This site on the SseB protein N-terminal domain-containing protein from Lachnospiraceae poses a mixed chemical problem. Aromatic and aliphatic side chains lie among charged residues and loops with exposed backbone, so a binder has to cover greasy surface while replacing the hydrogen bonds that polar groups would otherwise make with water.

Target sequence: MVHSISKEELLEAGCLHAGKLDEAFALYRSAIISANNESDMLVFIRRLYSVNEGAVFADFYYPVLDAQSQERFRACLNGPQLKMAEAFQASDGQVYYPLEEERMLDFLVVATARNWLFSTFYFADKKAMLWGNYDLKFPIFCEDEANLQEYMELAKVYGLECHK

The starting design was a helical minibinder of 76 residues: DAEEAFGFLSRIEDALDDGDEDEAEEAFEQLLENIDDGYKAELREIFEEVKSRAGSKAWRYYFQSLSRLLFFALAQ

In silico complex, binder last:
Amino acid sequence: MVHSISKEELLEAGCLHAGKLDEAFALYRSAIISANNESDMLVFIRRLYSVNEGAVFADFYYPVLDAQSQERFRACLNGPQLKMAEAFQASDGQVYYPLEEERMLDFLVVATARNWLFSTFYFADKKAMLWGNYDLKFPIFCEDEANLQEYMELAKVYGLECHK
Amino acid sequence: DAEEAFGFLSRIEDALDDGDEDEAEEAFEQLLENIDDGYKAELREIFEEVKSRAGSKAWRYYFQSLSRLLFFALAQ
């Protein structure tokens, strides 16, 4: 079971934030990280989890969606995935969660990669936002070019493409 | 033009915040003029979901879905 946190708590943890993509492009340095398959993206994001020593957060809207949208999402899930989805406990309409276990990260990456429900991933130590998006083409946002280049080089080590 | 397309997206957000569905539709039609034909049907579908959920607790997610597909379409 994992409890939601506020946007303010996310920021206090050291995370970058933008409420929409055009805001993110205006505030931060960015690139598109692309994987050929779900597995390669997952392995890369697991590495980011490790590099940030588990100081990783995500948004997850399932608990606050309307009933119809919740049913659509649940229809995509197997038994273990449903159990994981129900472990996310929202308070006050909050949508941000600390990813305290790597298996939580795995679940959200799979849901995102399959276009079931998109998450943004927030890395608090080596500060970055990784926005889940279509076709395994995820924009990443950093405070400065040096941080961005470190993430791009890491992505290339894992066989992913990077485009500015 | 990506900057122009995101400008129309901001107009849609503002229009829906004001309850002005006609302005939202007009801005959306102008947004589509910047988009490859292959994405227009899916963008329309998501836009209809955004409109139907104006004011809901999770409206931001539905609006972000529009933004995500727009970004993806422009990046192709």

Nothing was tested at the bench, and all structures and effects on binding are a model's predictions. Each variant was made from the working design, the best so far, and compared with it. Changes always refer to the binder.

## Variant 1

Ser10Asn/Ser67Glu was predicted to strengthen binding. Both serines had only grazed the target. On helix 1, Asn10 now hydrogen-bonded to target Lys20 and Asp22, while Glu67 on helix 4 bonded to the backbone of target Leu21 and rested against target Trp131. The longer polar side chains probably bridged gaps that serine could not, though their separate shares are unknown. This became the working design.

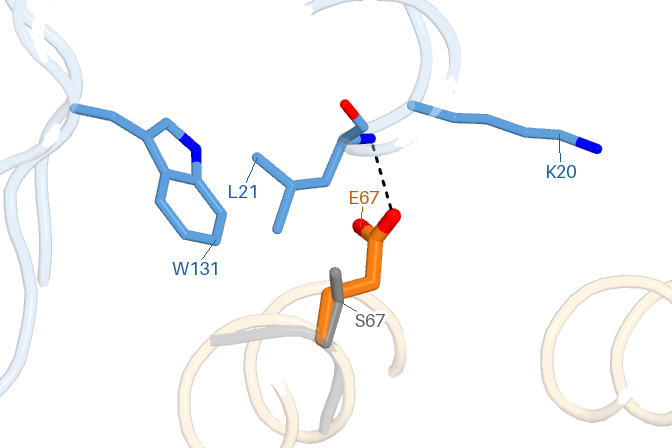
Ser67Glu beside target Lys20, Leu21 and Trp131, with the old side chain gray, the new one orange and target residues blue. Here and below, any dashes link polar atoms that lie close in one sampled model; some don't hold up in repeat predictions, and the text doesn't count them.

## Variant 2

Tyr39His/Ala58Ser/Tyr62Leu/Phe71Leu scored below the working design and was dropped. Binder Tyr62 had touched target Leu65 and hydrogen-bonded to target Asp66 and Ser69, but leucine held no contact. Leu71 lost target Ile32 and Trp131, and position 39 stayed off the interface. Ser58 gained bonds to target Asp66 and Ser69, apparently too little compensation.

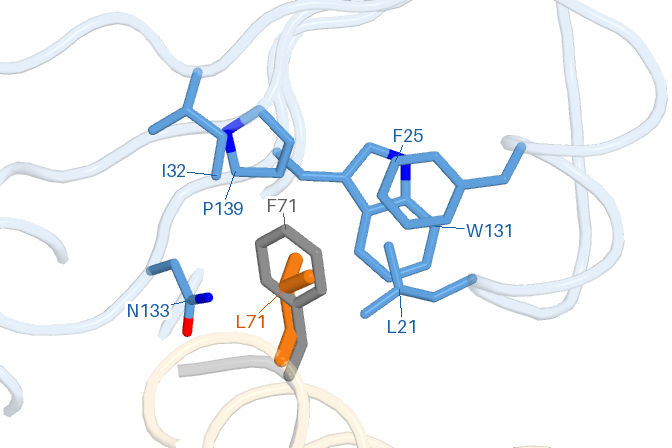
Phe71Leu among target Leu21, Phe25, Ile32, Trp131 and Pro139.

## Variant 3

Glu49Ile/Gln64Ile was expected to hurt and was not kept. Ile64 gained contact with target Trp131, but Ile49 gave up the salt bridge to target Arg72 and found no replacement. Losing that charge pair is a plausible cause, although a beta-branched isoleucine at 64 may also suit the helix poorly.

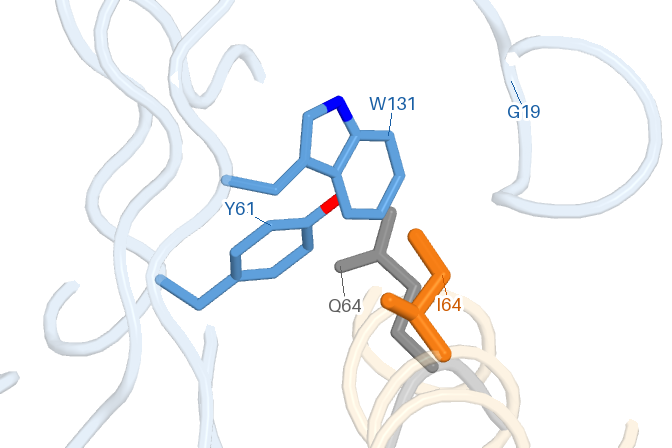
Gln64Ile near target Gly19, Tyr61 and Trp131.

## Variant 4

With Phe6Leu/Glu13Asp/Arg53His/Tyr62Phe, predicted binding was essentially unchanged, and the working design stood. Leu6 and Asp13 preserved their predecessors' contacts. His53 replaced the salt bridge to target Asp66 with a hydrogen bond, and Phe62 lost its polar bonds but still touched target Leu65. Removing the positive charge of binder Arg53 from beside target Arg72 may have offset these losses.

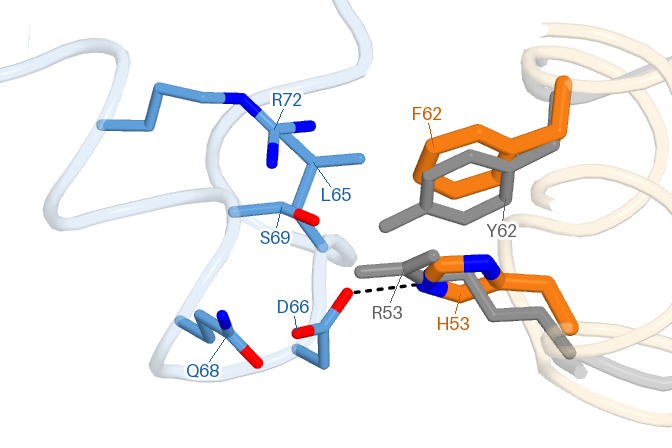
Tyr62Phe and Arg53His facing target Leu65, Asp66, Ser69 and Arg72.

## Variant 5

Ala2Arg/Gln64Leu/Ser65Thr/Phe71Leu improved predicted binding, and all the changes entered the working design. Previously idle or marginal positions now engaged: Arg2 lay against target Phe25, Leu64 against target Lys20, Tyr61 and Trp131, and Thr65 against target Phe118. Leu71 retained only target Phe25 and Pro139. Broader cover of the aromatic surface may explain the gain, but no single change can take the credit.

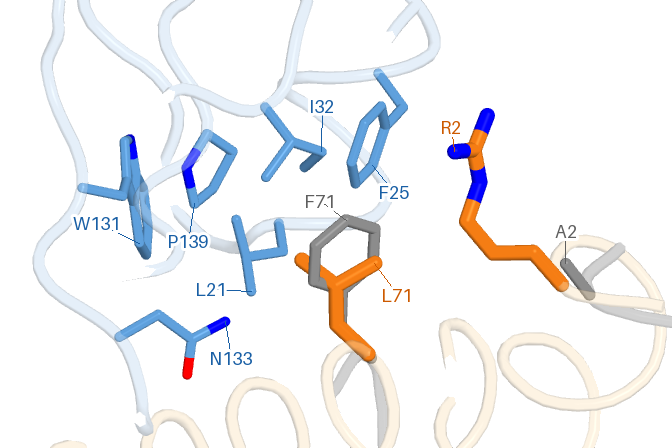
Phe71Leu and Ala2Arg with target Leu21, Phe25, Ile32, Trp131 and Pro139.

## Variant 6

Arg53Asp/Lys57Arg/Phe63Leu/Arg68Leu scored far below the working design and was discarded. Binder Arg68 had lain among target Phe118, Trp131 and Tyr134, hydrogen-bonding to target Thr120 and the Gly132 backbone. Leucine cannot make those side-chain bonds. Asp53 also turned a salt bridge with target Asp66 into a meeting of like charges. Both probably mattered more than the lighter contacts lost at 57 and 63.

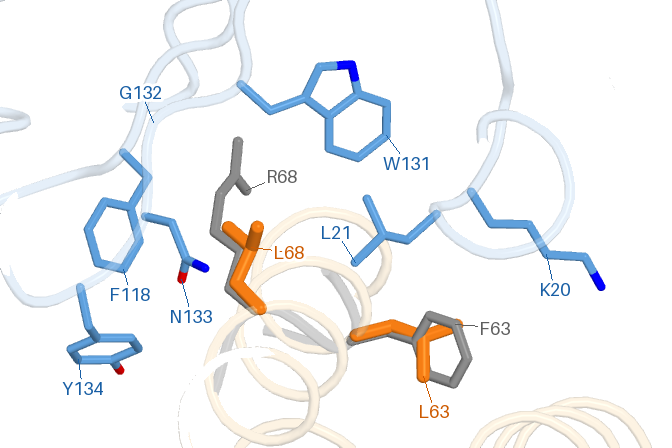
Arg68Leu and Phe63Leu with target Lys20, Phe118, Trp131, Gly132, Asn133 and Tyr134.

## Variant 7

Ala58Thr/Gln76Ser made no appreciable difference to predicted binding and was left behind. Thr58 kept alanine's contact with target Leu65 and added a bond to the backbone of target Asp66, while Ser76 lost a glancing touch on target Lys137. A new hydrogen bond may only repay the cost of displacing water.

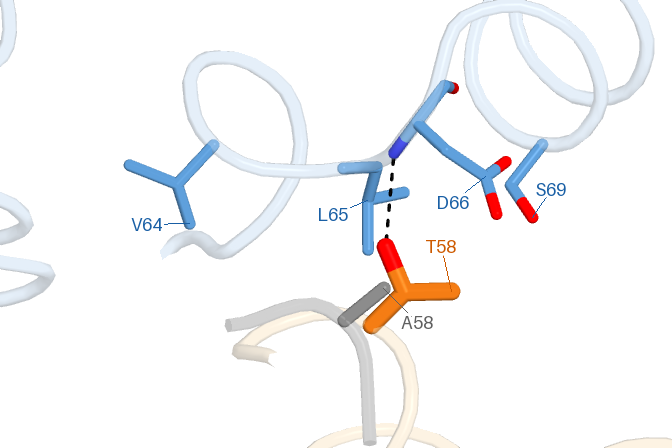
Ala58Thr beside target Val64, Leu65, Asp66 and Ser69.

## Variant 8

Arg2Phe/Glu13Leu/Tyr61Glu/Thr65Ala was predicted to weaken binding greatly and was rejected. Binder Tyr61 had nestled among the target's Tyr61, Leu65, Leu117 and Phe118, bonding to the backbone of the last. Glutamate retained only the target tyrosine, and its charge probably suited this greasy pocket badly. The salt bridge from 13 to target Lys20 and the contact from 65 to target Phe118 also vanished, whereas Phe2 still met target Phe25.

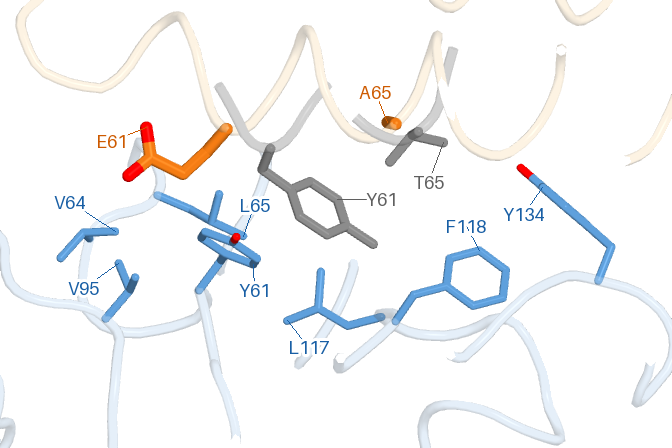
Tyr61Glu and Thr65Ala among target Tyr61, Leu65, Leu117 and Phe118.

## Variant 9

Leu64Gln/Phe72Tyr scored level with the working design, which was retained. Gln64 exchanged contacts with target Lys20 and Tyr61 for a bond to the target's Gly19 backbone. Tyr72 kept the ring's contacts and added a bond to target Asp135. Either both positions tolerate added polarity, or opposing effects cancelled.

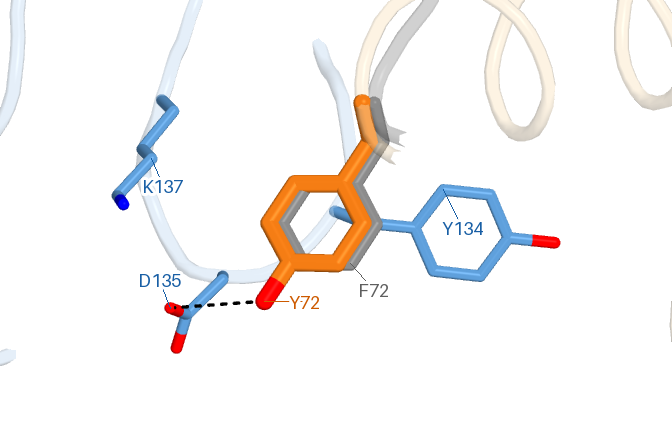
Phe72Tyr against target Tyr134, Asp135 and Lys137.

## Variant 10

Ala58Thr/Arg60Glu was expected neither to help nor to hurt, and was not adopted. Thr58 again reached the backbone of target Asp66. Glu60 stayed against target Tyr61, as arginine had, and added a hydrogen bond to it. The sign of the charge at 60 therefore seems to matter little.

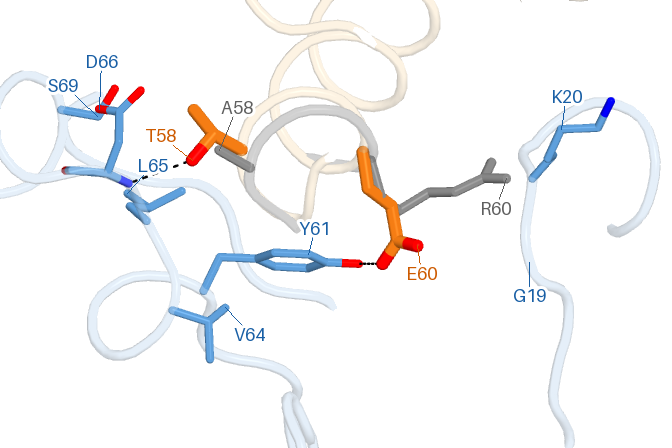
Ala58Thr and Arg60Glu near target Tyr61, Leu65 and Asp66.

## Variant 11

After Arg2Ala/Phe6Ala/Asn10Ile/Arg68Ala, predicted binding was sharply reduced, so the working design stayed. Ala68 merely brushed target Asn133 and Tyr134, leaving arginine's network unmade. Helix 1 also lost its contacts with target Phe25 and the bonds from Asn10 to target Lys20 and Asp22. This again points to binder Arg68, though the damage on helix 1 may have contributed substantially.

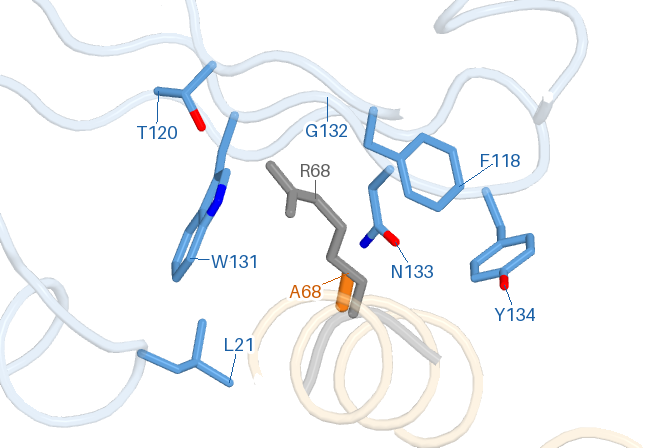
Arg68Ala among target Phe118, Thr120, Trp131, Gly132, Asn133 and Tyr134.

## Variant 12

Glu42Pro/Arg60Ile/Leu69Ala/Phe72Tyr left predicted binding about the same and was not carried forward. Ile60 still met target Tyr61, even the small Ala69 reached target Tyr134, and Tyr72 again bonded to target Asp135. Position 42 had little contact to lose. The main contacts survived, which may explain the tolerance.

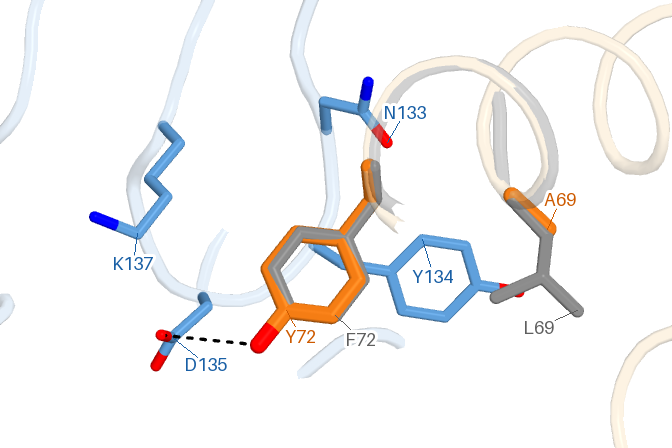
Phe72Tyr and Leu69Ala beside target Asn133, Tyr134, Asp135 and Lys137.

## Variant 13

Ile35Val/Asp37Glu/Glu67Ser/Ala75Met scored on a par with the working design and did not replace it. Ser67 lost glutamate's bonds to the backbone of target Leu21 and Asp22, while Met75 newly reached target Ile32 and Lys137. Positions 35 and 37 remained outside the interface. Methionine may have compensated, or Glu67 may contribute less than its bonds suggest.

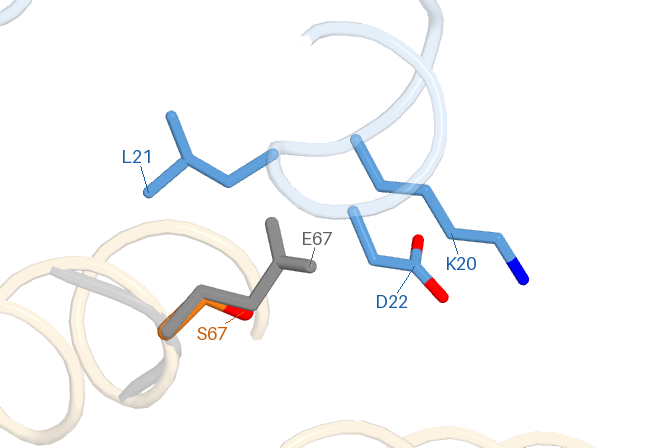
Glu67Ser next to target Lys20, Leu21 and Asp22.

## Variant 14

For Arg2Pro/Lys57Asp/Glu67Arg/Phe72His, predicted binding was roughly unchanged, and nothing was kept. Pro2 lost target Phe25 and Asp57 lost target Gly93. Arg67 found another backbone partner in target Gly19, and His72 stayed against target Tyr134 while bonding to target Asp135. Backbone offers both donors and acceptors, which may be why either charge was accommodated at 67.

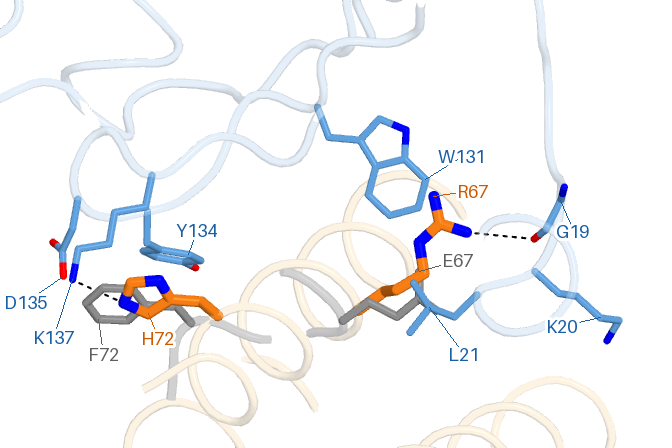
Glu67Arg and Phe72His with target Gly19, Leu21, Trp131, Tyr134 and Asp135.

## Variant 15

Arg2Met/Lys57Arg had no clear effect on predicted binding, leaving the working design in place. Met2 covered target Phe25 as arginine had, suggesting that this contact needs no charge. Arg57 only skimmed target Val64 and Gly93, so lysine's closer fit was probably worth little.

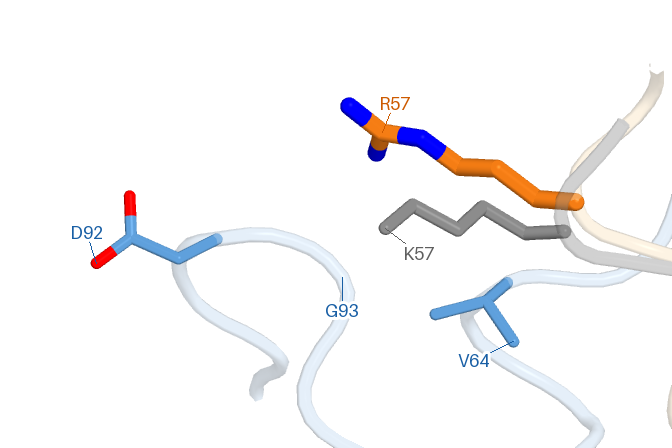
Lys57Arg near target Val64, Asp92 and Gly93.

## Variant 16

Glu13Asp/Lys57Met/Arg68Ser/Phe72Leu was predicted to weaken binding and was set aside. Ser68 kept only the bond from its own backbone to target Asn133. Asp13 lost the salt bridge to target Lys20 this time, Met57 lost target Val64, and Leu72 traded target Asp135 for Asn133. The missing Arg68 side chain is again the likeliest cause, perhaps cushioned by new contacts from binder Tyr39 and Ile46 to target Asp135 and Tyr134.

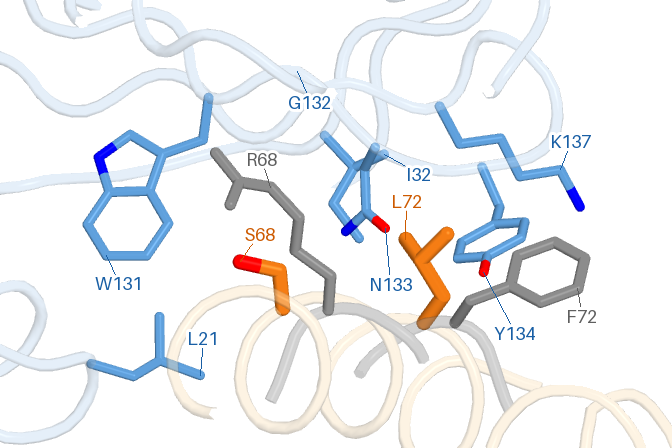
Arg68Ser and Phe72Leu among target Trp131, Gly132, Asn133, Tyr134 and Lys137.

## The resulting design

The best design overall was variant 5, which scored above the start and had a confidently predicted interface. It carried Ala2Arg/Asn at 10 from variant 1 and the rest of those two variants' changes, in full Ala2Arg/Ser10Asn/Gln64Leu/Ser65Thr/Ser67Glu/Phe71Leu.

Final sequence: DREEAFGFLNRIEDALDDGDEDEAEEAFEQLLENIDDGYKAELREIFEEVKSRAGSKAWRYYFLTLERLLLFALAQ

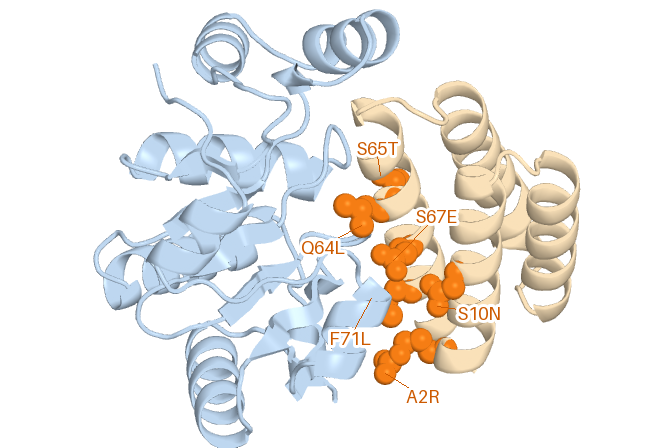
The final complex, with the target pale blue, the binder pale orange and side chains that differ from the start as orange spheres.

## What this target wants

The predictions favor an interface carried by binder helix 4, with side chains that combine nonpolar contact and hydrogen bonding. Arg68 lies among target aromatics and bonds to target Thr120 and Gly132, while binder Tyr61 fills the pocket by target Leu117 and Phe118. Every variant replacing either scored lower, although neither was changed alone.

Around this core, the predictions favor nonpolar surface at binder positions 6 and 71, a ring at 62 and 72, and polar reach from 10 and 67 toward target Lys20 to Asp22. Leu64 and Thr65 arrived in a favorable group of changes, though glutamine also served at 64. Acids at 13 and 49 complement target Lys20 and Arg72, and a hydrogen-bond donor at 53 suits target Asp66. Binder positions 2, 57 and 60 appeared permissive.

The modelled outcomes argue against shortening binder Arg68, placing an acid at 53 or 61, and exchanging salt bridges for hydrophobic side chains that find nothing to cover.